Designing a minibinder against a Streptomyces DUF6303 protein

A tryptophan in a loop, just ahead of a short helix, marks one edge of this site on a DUF6303 family protein from Streptomyces. Beside it lie strands that mix hydrophobic side chains with arginines. All structures and binding effects described here were computed, not measured, and may be mistaken.

Target sequence, possibly a single domain: MTYEARMVTRFTGLWSLYIVTDSQWVSDWPAFDFARASAPNWAERMEALASLGYEPVNPEADWEWLELSEPDDYRVRLLARFPVQPLTSGAES

Starting binder, 88 residues: QKLARYLLTEEGAERFGLENDPDFLKSVLTEYLDSVGIKPADFTVSKDENGNFVITFNDGTTVKLDPNADLIKQYEVLFDYLIFESLQ

Modelled complex:
């Protein structure tokens, strides 16, 4: 099954990641809170995905980035999406 | 847009009763998308028989919010979901 990971800043300005699954319930979508204002690098994103039980569909592909401009203060908001799939090998514990 | 972000905090949502009014939730979502220059996708907000918010898109896709979970987090995710849906 192919799902989509989305990486966004929360209203606090801190980065988080969640995975849109085939559940209708937003509360079922796995989420990881980076809890920092700086964008996570590739390794940090992969670690977060793995902690949720996911891996890239194509590890050579790049994340798709979206830029929004907020009109009141000209701030830029960044969002990203990336295809993921459940890990095929089981966790050790 | 600052007001929209405040309304999606626990304090703001409680103060304005956001979690109990699907029409108000739709208006907040629509105003935020408009404020960031995104033409909103067509969607409706309703409640199901168990009191859960249901967001239904023009293509029939639905997403649901569980009032027994962290609603503010779910609202934030919903905002971002609508951004991505509106760009398709």
């Amino acid at each position: 099954m192919t799902y989509e990971a989305r990486m966004v800043t929360r209203f606090t300005g801190l980065w988080s990641l969640y995975i849109v699954t085939d559940s209708q319930w937003v509360s079922d979508w796995p989420a990881f809170d980076f809890a920092r204002a700086s964008a996570p690098n590739w390794a940090e994103r992969m670690e977060a995905l793995a902690s949720l039980g996911y891996e890239p569909v194509n590890p050579e592909a790049d994340w798709e980035w979206l830029e929004l401009s907020e009109p009141d203060d000209y701030r830029v908001r960044l969002l990203a999406r990336f295809p993921v799939q459940p890990l095929t090998s089981g966790a050790e514990s | 847009q600052k007001l929209a972000r405040y309304l999606l905090t626990e304090e703001g949502a409680e103060r304005f009763g956001l979690e109990n009014d699907p029409d108000f939730l739709k208006s907040v979502l629509t105003e935020y998308l408009d404020s960031v220059g995104i033409k909103p996708a067509d969607f409706t907000v309703s409640k199901d028989e168990n009191g859960n918010f249901v967001i239904t898109f023009n293509d029939g896709t639905t997403v649901k919010l569980d009032p027994n979970a962290d609603l503010i987090k779910q609202y934030e995710v919903l905002f971002d979901y609508l951004i991505f849906e509106s760009l398709q």

In the starting model, the binder's fourth helix lay across the target's strands, while its third strand made backbone hydrogen bonds with target Q24 and V26, on either side of that tryptophan, W25. Each candidate was made from the baseline, the best design up to that point, and compared with it.

The first candidate carried S35M, A69K, I83S and Q88M, and predicted binding was essentially unchanged. Serine at binder position 83 gave up packing on target L68 and L79 for a hydrogen bond to target R77. The other new side chains reached target F11, S27 and R81, respectively, so gains and losses may have cancelled. The starting design remained the baseline.

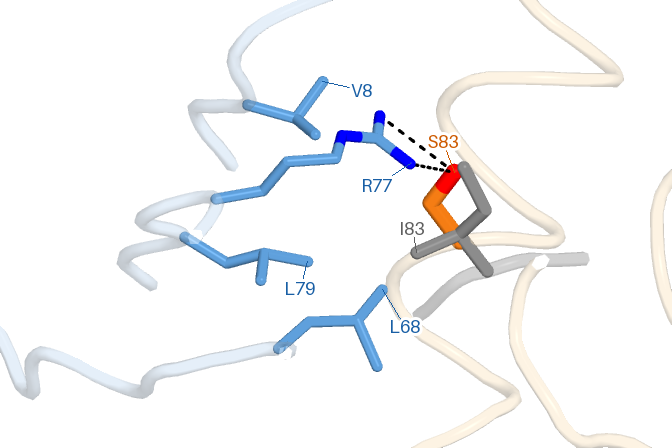
I83S near target L68, R77 and L79, with the old binder laid onto the new pose, the old side chain gray, the new one orange and target residues blue. These views use one predicted model apiece and draw its polar contacts as dashes; only those that persist from model to model count as bonds in the text.

With T9S, Q74M and F84V, predicted affinity decreased sharply. In the fourth helix, binder F84 had spanned target R6, L79, A80 and R81; the shorter valine reached only R6 and L79. Binder M74 added target S27 to its contact with V26, and position 9 made no steady contact. Lost packing around position 84 was a plausible cause, though not an isolated one.

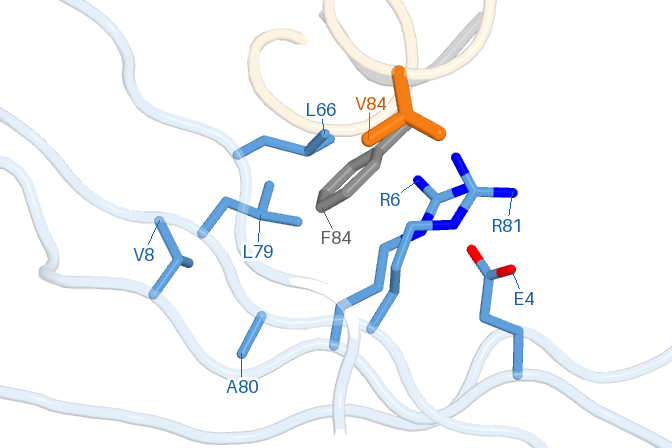
F84V among target R6, L66, L79, A80 and R81.

Q1T, D66L and F84Y together greatly reduced predicted binding. Binder Y84 hydrogen-bonded to the backbone of target M7 and A80, but binder D80 and I83 both left target L79. In a binder loop, the new leucine packed on target W25 as the aspartate had. The contacts did not clearly explain so large a drop.

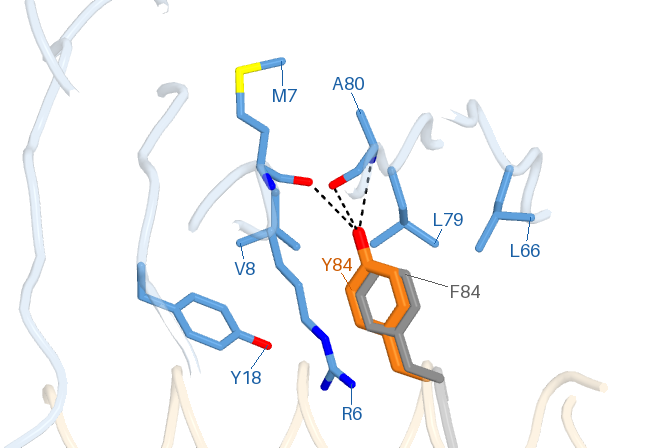
F84Y with target R6, M7, L79 and A80.

The combination R5M, S35D, L65Y and I83R also caused a large decrease in predicted affinity. No reliable pose emerged, so the cause could only be guessed. Arginine at binder position 83 would bring a positive charge near target R77, and tyrosine would add bulk where binder L65 had rested on target V26.

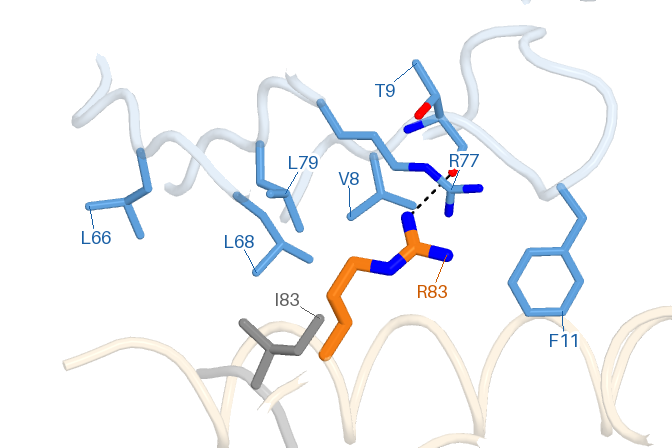
I83R and target L66, L68, R77 and L79.

For R5K, Q74N and F84Y, predicted binding was reduced. In the first helix, the lysine paired with target D73, whereas the arginine had paired with E70. Binder N74 still touched target V26, and binder Y84 hydrogen-bonded to the backbone of target A80. Both tyrosine candidates so far had fared poorly, but each carried other mutations that could have been responsible.

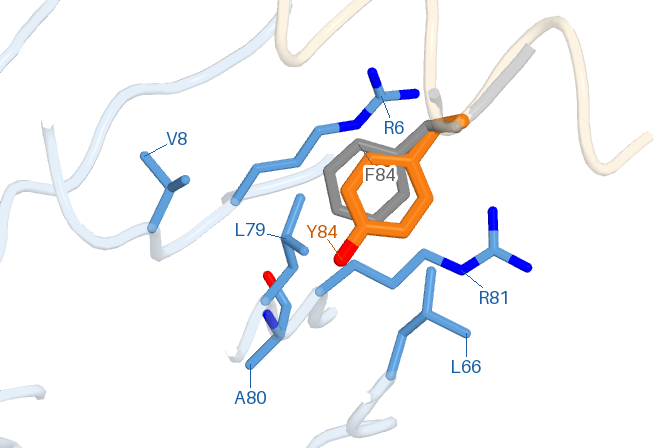
F84Y beside target R6, L79, A80 and R81.

A13F, T62V, N68D and I83V left predicted affinity about where it was. Binder V83 preserved the packing on target L68 and L79, so a smaller hydrophobic side chain appeared sufficient. In the third strand, V62 replaced a hydrogen bond to target Q24 with packing. Binder positions 13 and 68 made no steady contact with the target.

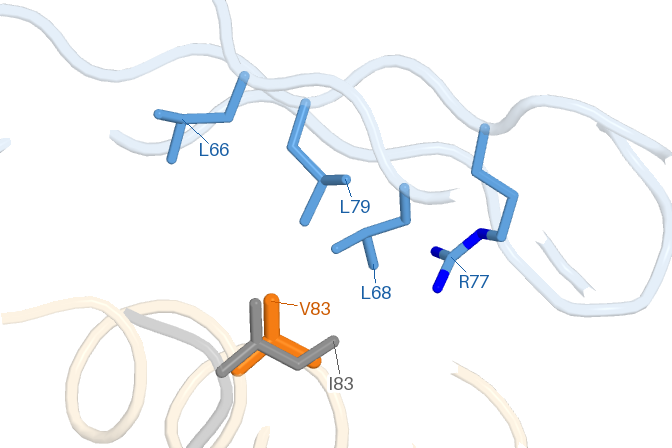
I83V next to target L68 and L79.

The next candidate combined Q1P, V77I and F84Y, and predicted binding improved. Binder I77 kept the valine's partners, target Y18, V26 and W29, and its extra carbon may have filled that hydrophobic patch more fully. Binder Y84 reached target L66 while retaining R6, L79 and R81; the proline only grazed the target. Binder D80 gained a hydrogen bond to target Y18 but lost its salt bridge to target R77. Given the tyrosine's mixed history, the isoleucine was a reasonable but unproven explanation. All three mutations entered the baseline.

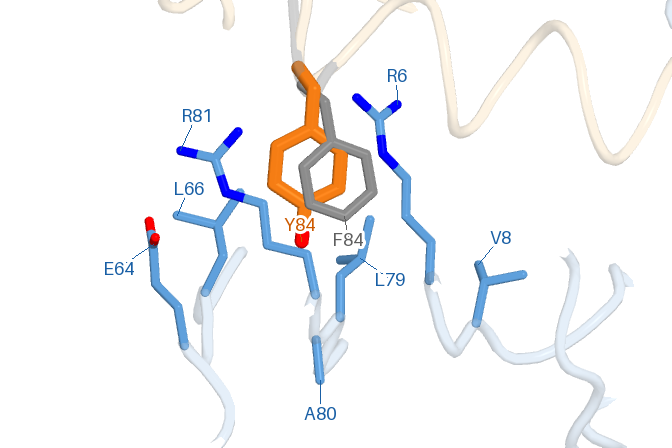
F84Y with target R6, L66, L79 and R81.

Predicted binding held steady with T62M, D66T and Y84Q. Binder Q84 lost the ring's packing on target L66 and R81 but hydrogen-bonded with target A80 and R81, and binder E85 formed a salt bridge to target R6. Polar contacts could apparently stand in for the ring. Binder T66 stayed on target W25, while binder M62 only brushed target Q24. The baseline was kept.

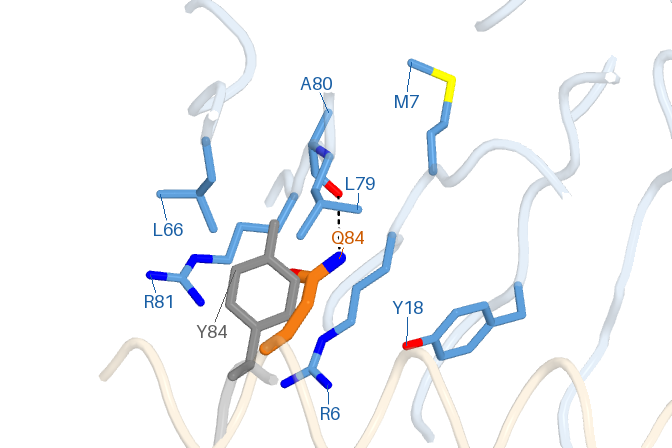
Y84Q near target R6, L79, A80 and R81.

Introducing L8F, L65T and E76K decreased predicted affinity. Binder E76, in the fourth helix, had formed a salt bridge with target R10 and a hydrogen bond to the backbone of target F11. Lysine lost both and set a positive charge beside the arginine, a likely penalty. Binder T65 also lost the leucine's contact with target V26, whereas binder F8 continued to pack on target F11.

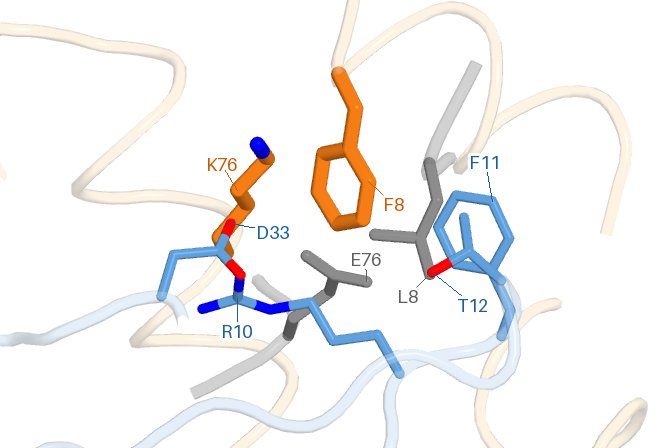
E76K and L8F around target R10 and F11.

L65F, Y81T and I83M made no appreciable difference to predicted binding. Binder T81 traded packing on target R6, V20 and W29 for a hydrogen bond to R6, and binder M83 exchanged target L68 for L66. Binder F65 left target V26, which suggested that losing this contact need not be costly. Salt bridges to target E70 and R77 returned and may have compensated.

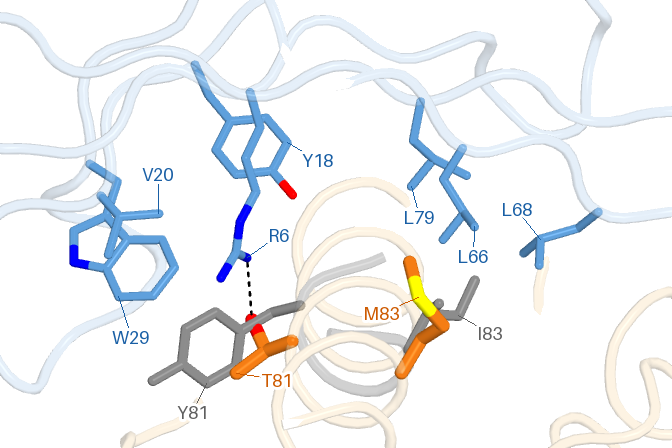
I83M and Y81T with target R6, W29, L66, L68 and L79.

With D66N, Q74R and I77V, predicted binding was severely reduced, and the model found no dependable pose. The starting design had docked with valine at binder position 77, so that reversion alone was an unlikely explanation. A long, charged arginine may have fitted poorly where binder Q74 had lain against target V26 and S27, though the change beside target W25 could also have mattered.

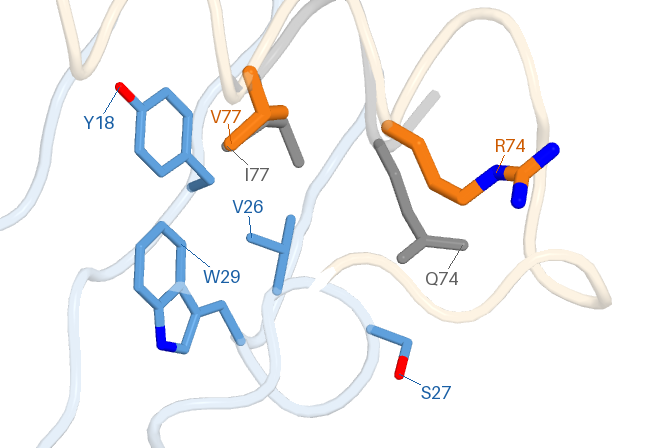
I77V and Q74R near target Y18, V26, S27 and W29.

Predicted affinity increased with D34R, T62I, Y75F and Y81V. Binder V81 kept only target W29 from the tyrosine's contacts, while the neighboring binder D80 regained packing on target L79 and its salt bridge to target R77. Binder I62 packed on target Q24 in place of a hydrogen bond, and binder K64 gained a hydrogen bond to that glutamine. Binder positions 34 and 75 had no steady target contact, so any effect from them was presumably indirect. The four mutations were carried forward together, with no way to divide the credit.

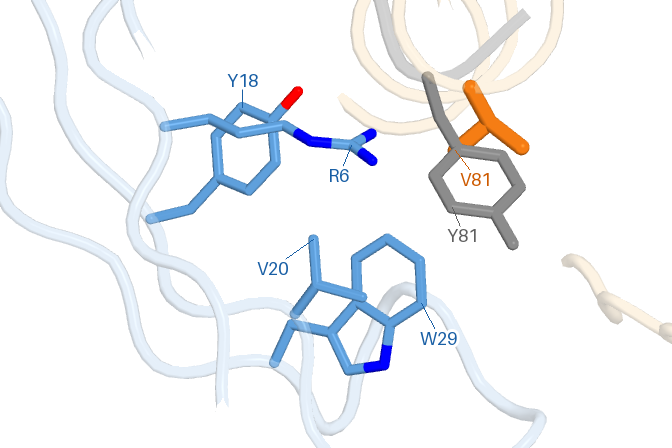
Y81V among target R6, Y18, V20 and W29.

K64M, I77M and V81A left predicted binding much the same. Binder M64 retained the backbone hydrogen bonds to target Q24 and V26 and the packing on Q24 and W25, suggesting that the lysine's charge was dispensable. Binder M77 covered the same patch as isoleucine, and alanine at binder position 81 gave up target W29 without evident cost.

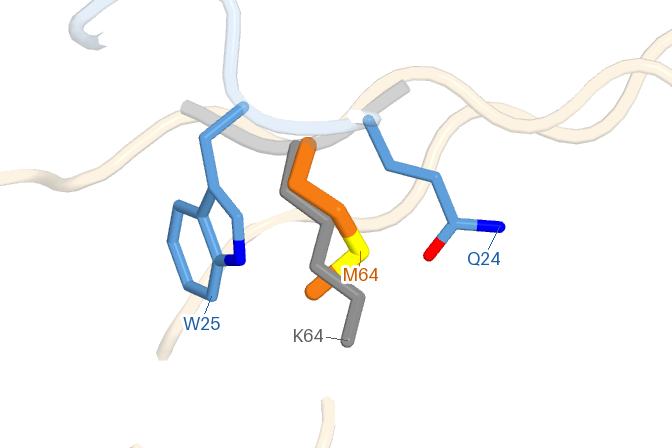
K64M beside target Q24 and W25.

For V36S, I62M and Y84F, predicted affinity decreased. The pose shifted, and binder S36 in the third helix hydrogen-bonded to target R77. Binder F84 no longer reached target L66, binder M62 kept only a glancing contact with target Q24, and hydrogen bonds to target Q24, Y18 and E70 disappeared. The loss may have come from the overall rearrangement, since methionine at position 62 had been tolerated earlier.

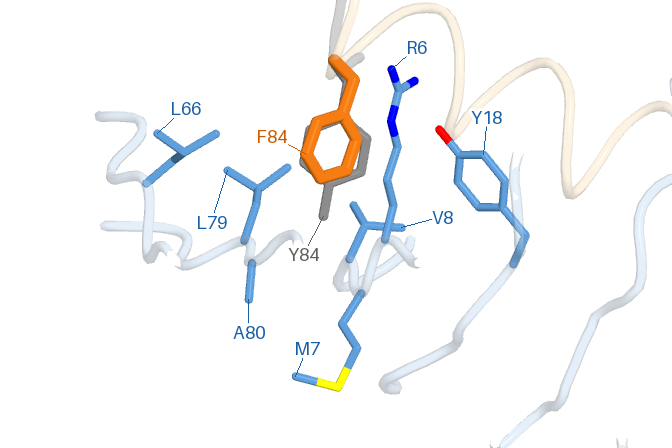
Y84F near target R6, L66, L79 and A80, with the old binder laid onto the new pose.

A69E, D80N and V81F had little net effect on predicted binding. Binder N80 lost the salt bridge to target R77 but preserved the hydrogen bond to target Y18. Binder F81 restored ring packing on target R6 and V20, and binder E69 touched target S27. These additional contacts brought no advantage, although they may have offset the missing charge.

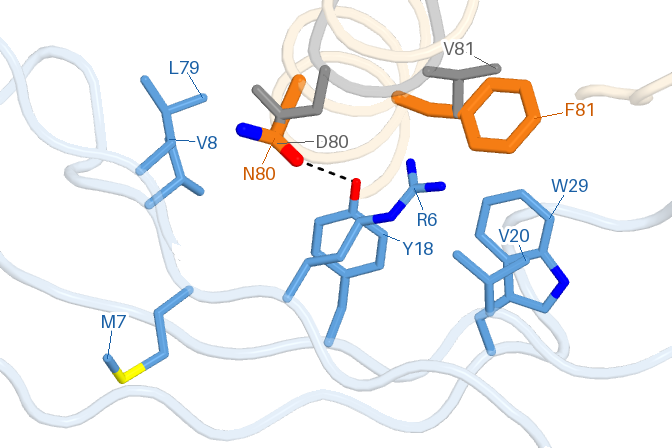
D80N and V81F with target R6, Y18, V20 and W29.

Predicted affinity was likewise unchanged by R5K, V36Q and V63L. Binder K5 formed a salt bridge with target E70, and binder L63 packed on target V26 and W29, where valine had made little contact. Binder Q36 remained peripheral. Binder K64 lost its side-chain contacts with target Q24, perhaps balancing the gains.

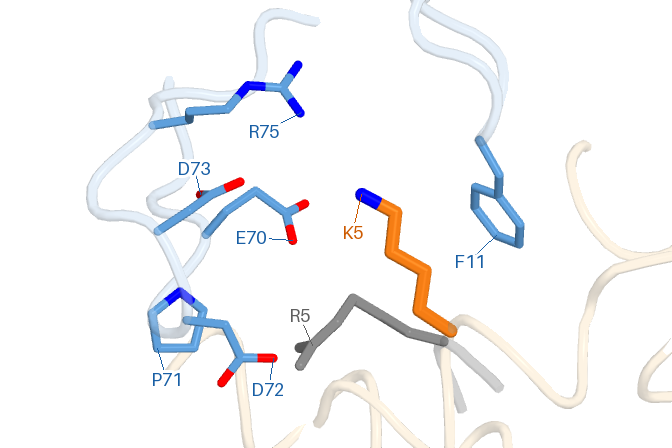
R5K near target F11, E70, D72 and D73.

The set R5K, K64H, E76A and V81F reduced predicted binding. Binder A76 still touched target R10 but could not form the salt bridge, and it lost the packing on target F11. Binder H64 kept the backbone pairing, though not the side-chain hydrogen bond to target Q24. Binder K5 packed on target F11, and binder F81 on target V20 and W29. Because R5K and V81F had each appeared in neutral candidates, the missing glutamate was the leading suspect, with histidine also possible.

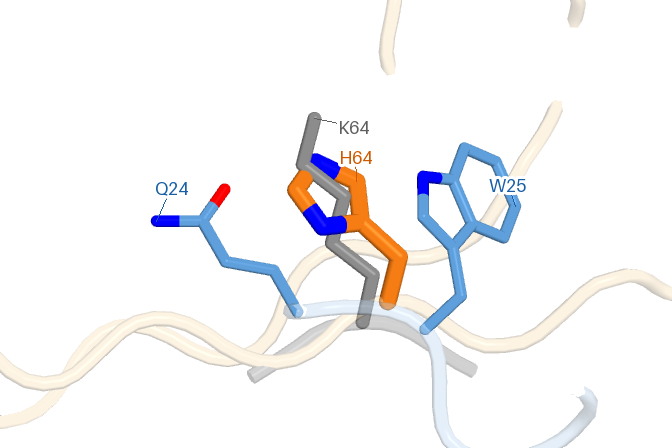
K64H against target Q24 and W25.

With Y6E, K64I and N68D, predicted binding improved. Binder I64 maintained the backbone hydrogen bonds and the packing on target Q24 and W25. Isoleucine favors strands and offers a nonpolar surface to the tryptophan, which may have helped. Binder E6 and D68 made no steady target contact, while binder E76 regained its hydrogen bond to the backbone of target F11. The contacts explained the gain only partly. This candidate became the baseline.

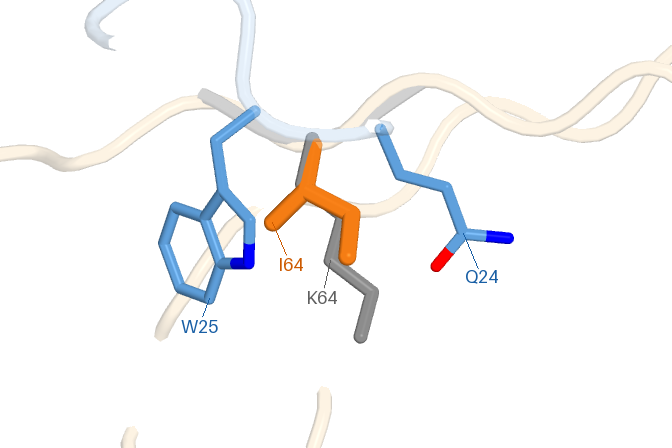
K64I alongside target Q24 and W25.

P1Q, I64K and E76K produced a steep decrease in predicted affinity. Binder K76 again faced target R10 with a like charge, losing the salt bridge and both the packing and hydrogen bond to target F11. The pose shifted, and binder L8 and Y32 left target F11 and E70, respectively. Binder Q1 packed on F11, and binder K64 kept the strand pairing. Both of those residues had been present in earlier baselines, so the charge reversal probably did most of the damage.

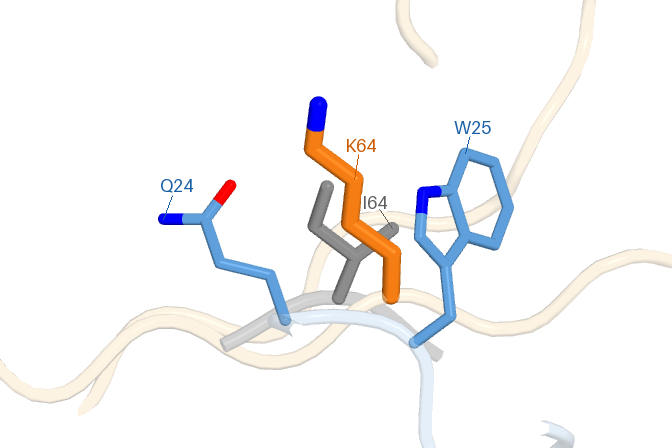
I64K next to target Q24 and W25.

The best design overall was the baseline established by Y6E, K64I and N68D. It also carried Q1P, D34R, T62I, Y75F, V77I, Y81V and F84Y. Its modelled interface was confident, and its predicted binding was greatly improved over the start.

Final binder: PKLARELLTEEGAERFGLENDPDFLKSVLTEYLRSVGIKPADFTVSKDENGNFVITFNDGTIVILDPDADLIKQFEILFDVLIYESLQ

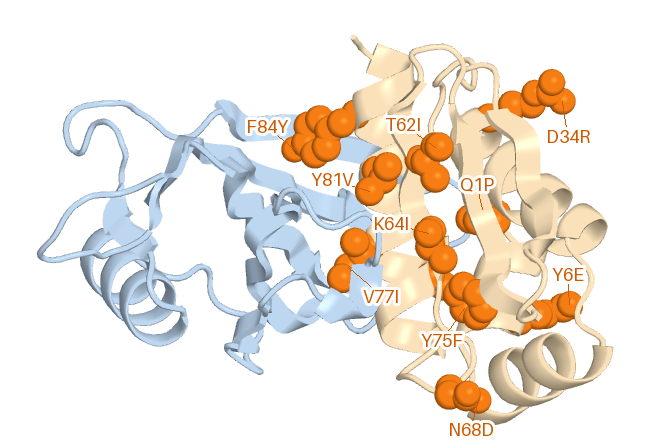
The final complex, with the target pale blue, the binder pale orange and side chains that differ from the start shown as orange spheres.

The predictions favored an interface carried by the binder's fourth helix and third strand. The clearest preference was for glutamate at binder position 76, against target R10 and F11; every candidate with lysine or alanine there had reduced predicted binding. Position 77 suited a hydrophobic side chain, isoleucine or methionine, on target Y18, V26 and W29. Binder D80 linked target Y18 and R77, although asparagine was tolerated. Binder position 84 was best served by tyrosine over target R6, L66, L79 and R81, with glutamine a workable alternative. Along the strand, the models favored backbone pairing with target Q24 and V26, with isoleucines at binder positions 62 and 64 packing on target Q24 and W25.

Binder positions 81 and 83 accepted varied uncharged side chains, and extra bulk brought no clear predicted benefit. The predictions argued most strongly against a positive charge facing target R10. They also suggested avoiding arginine at binder position 83, valine at 84, leucine or asparagine at 66, and replacement of binder Q74, though each of those mutations was seen only alongside others.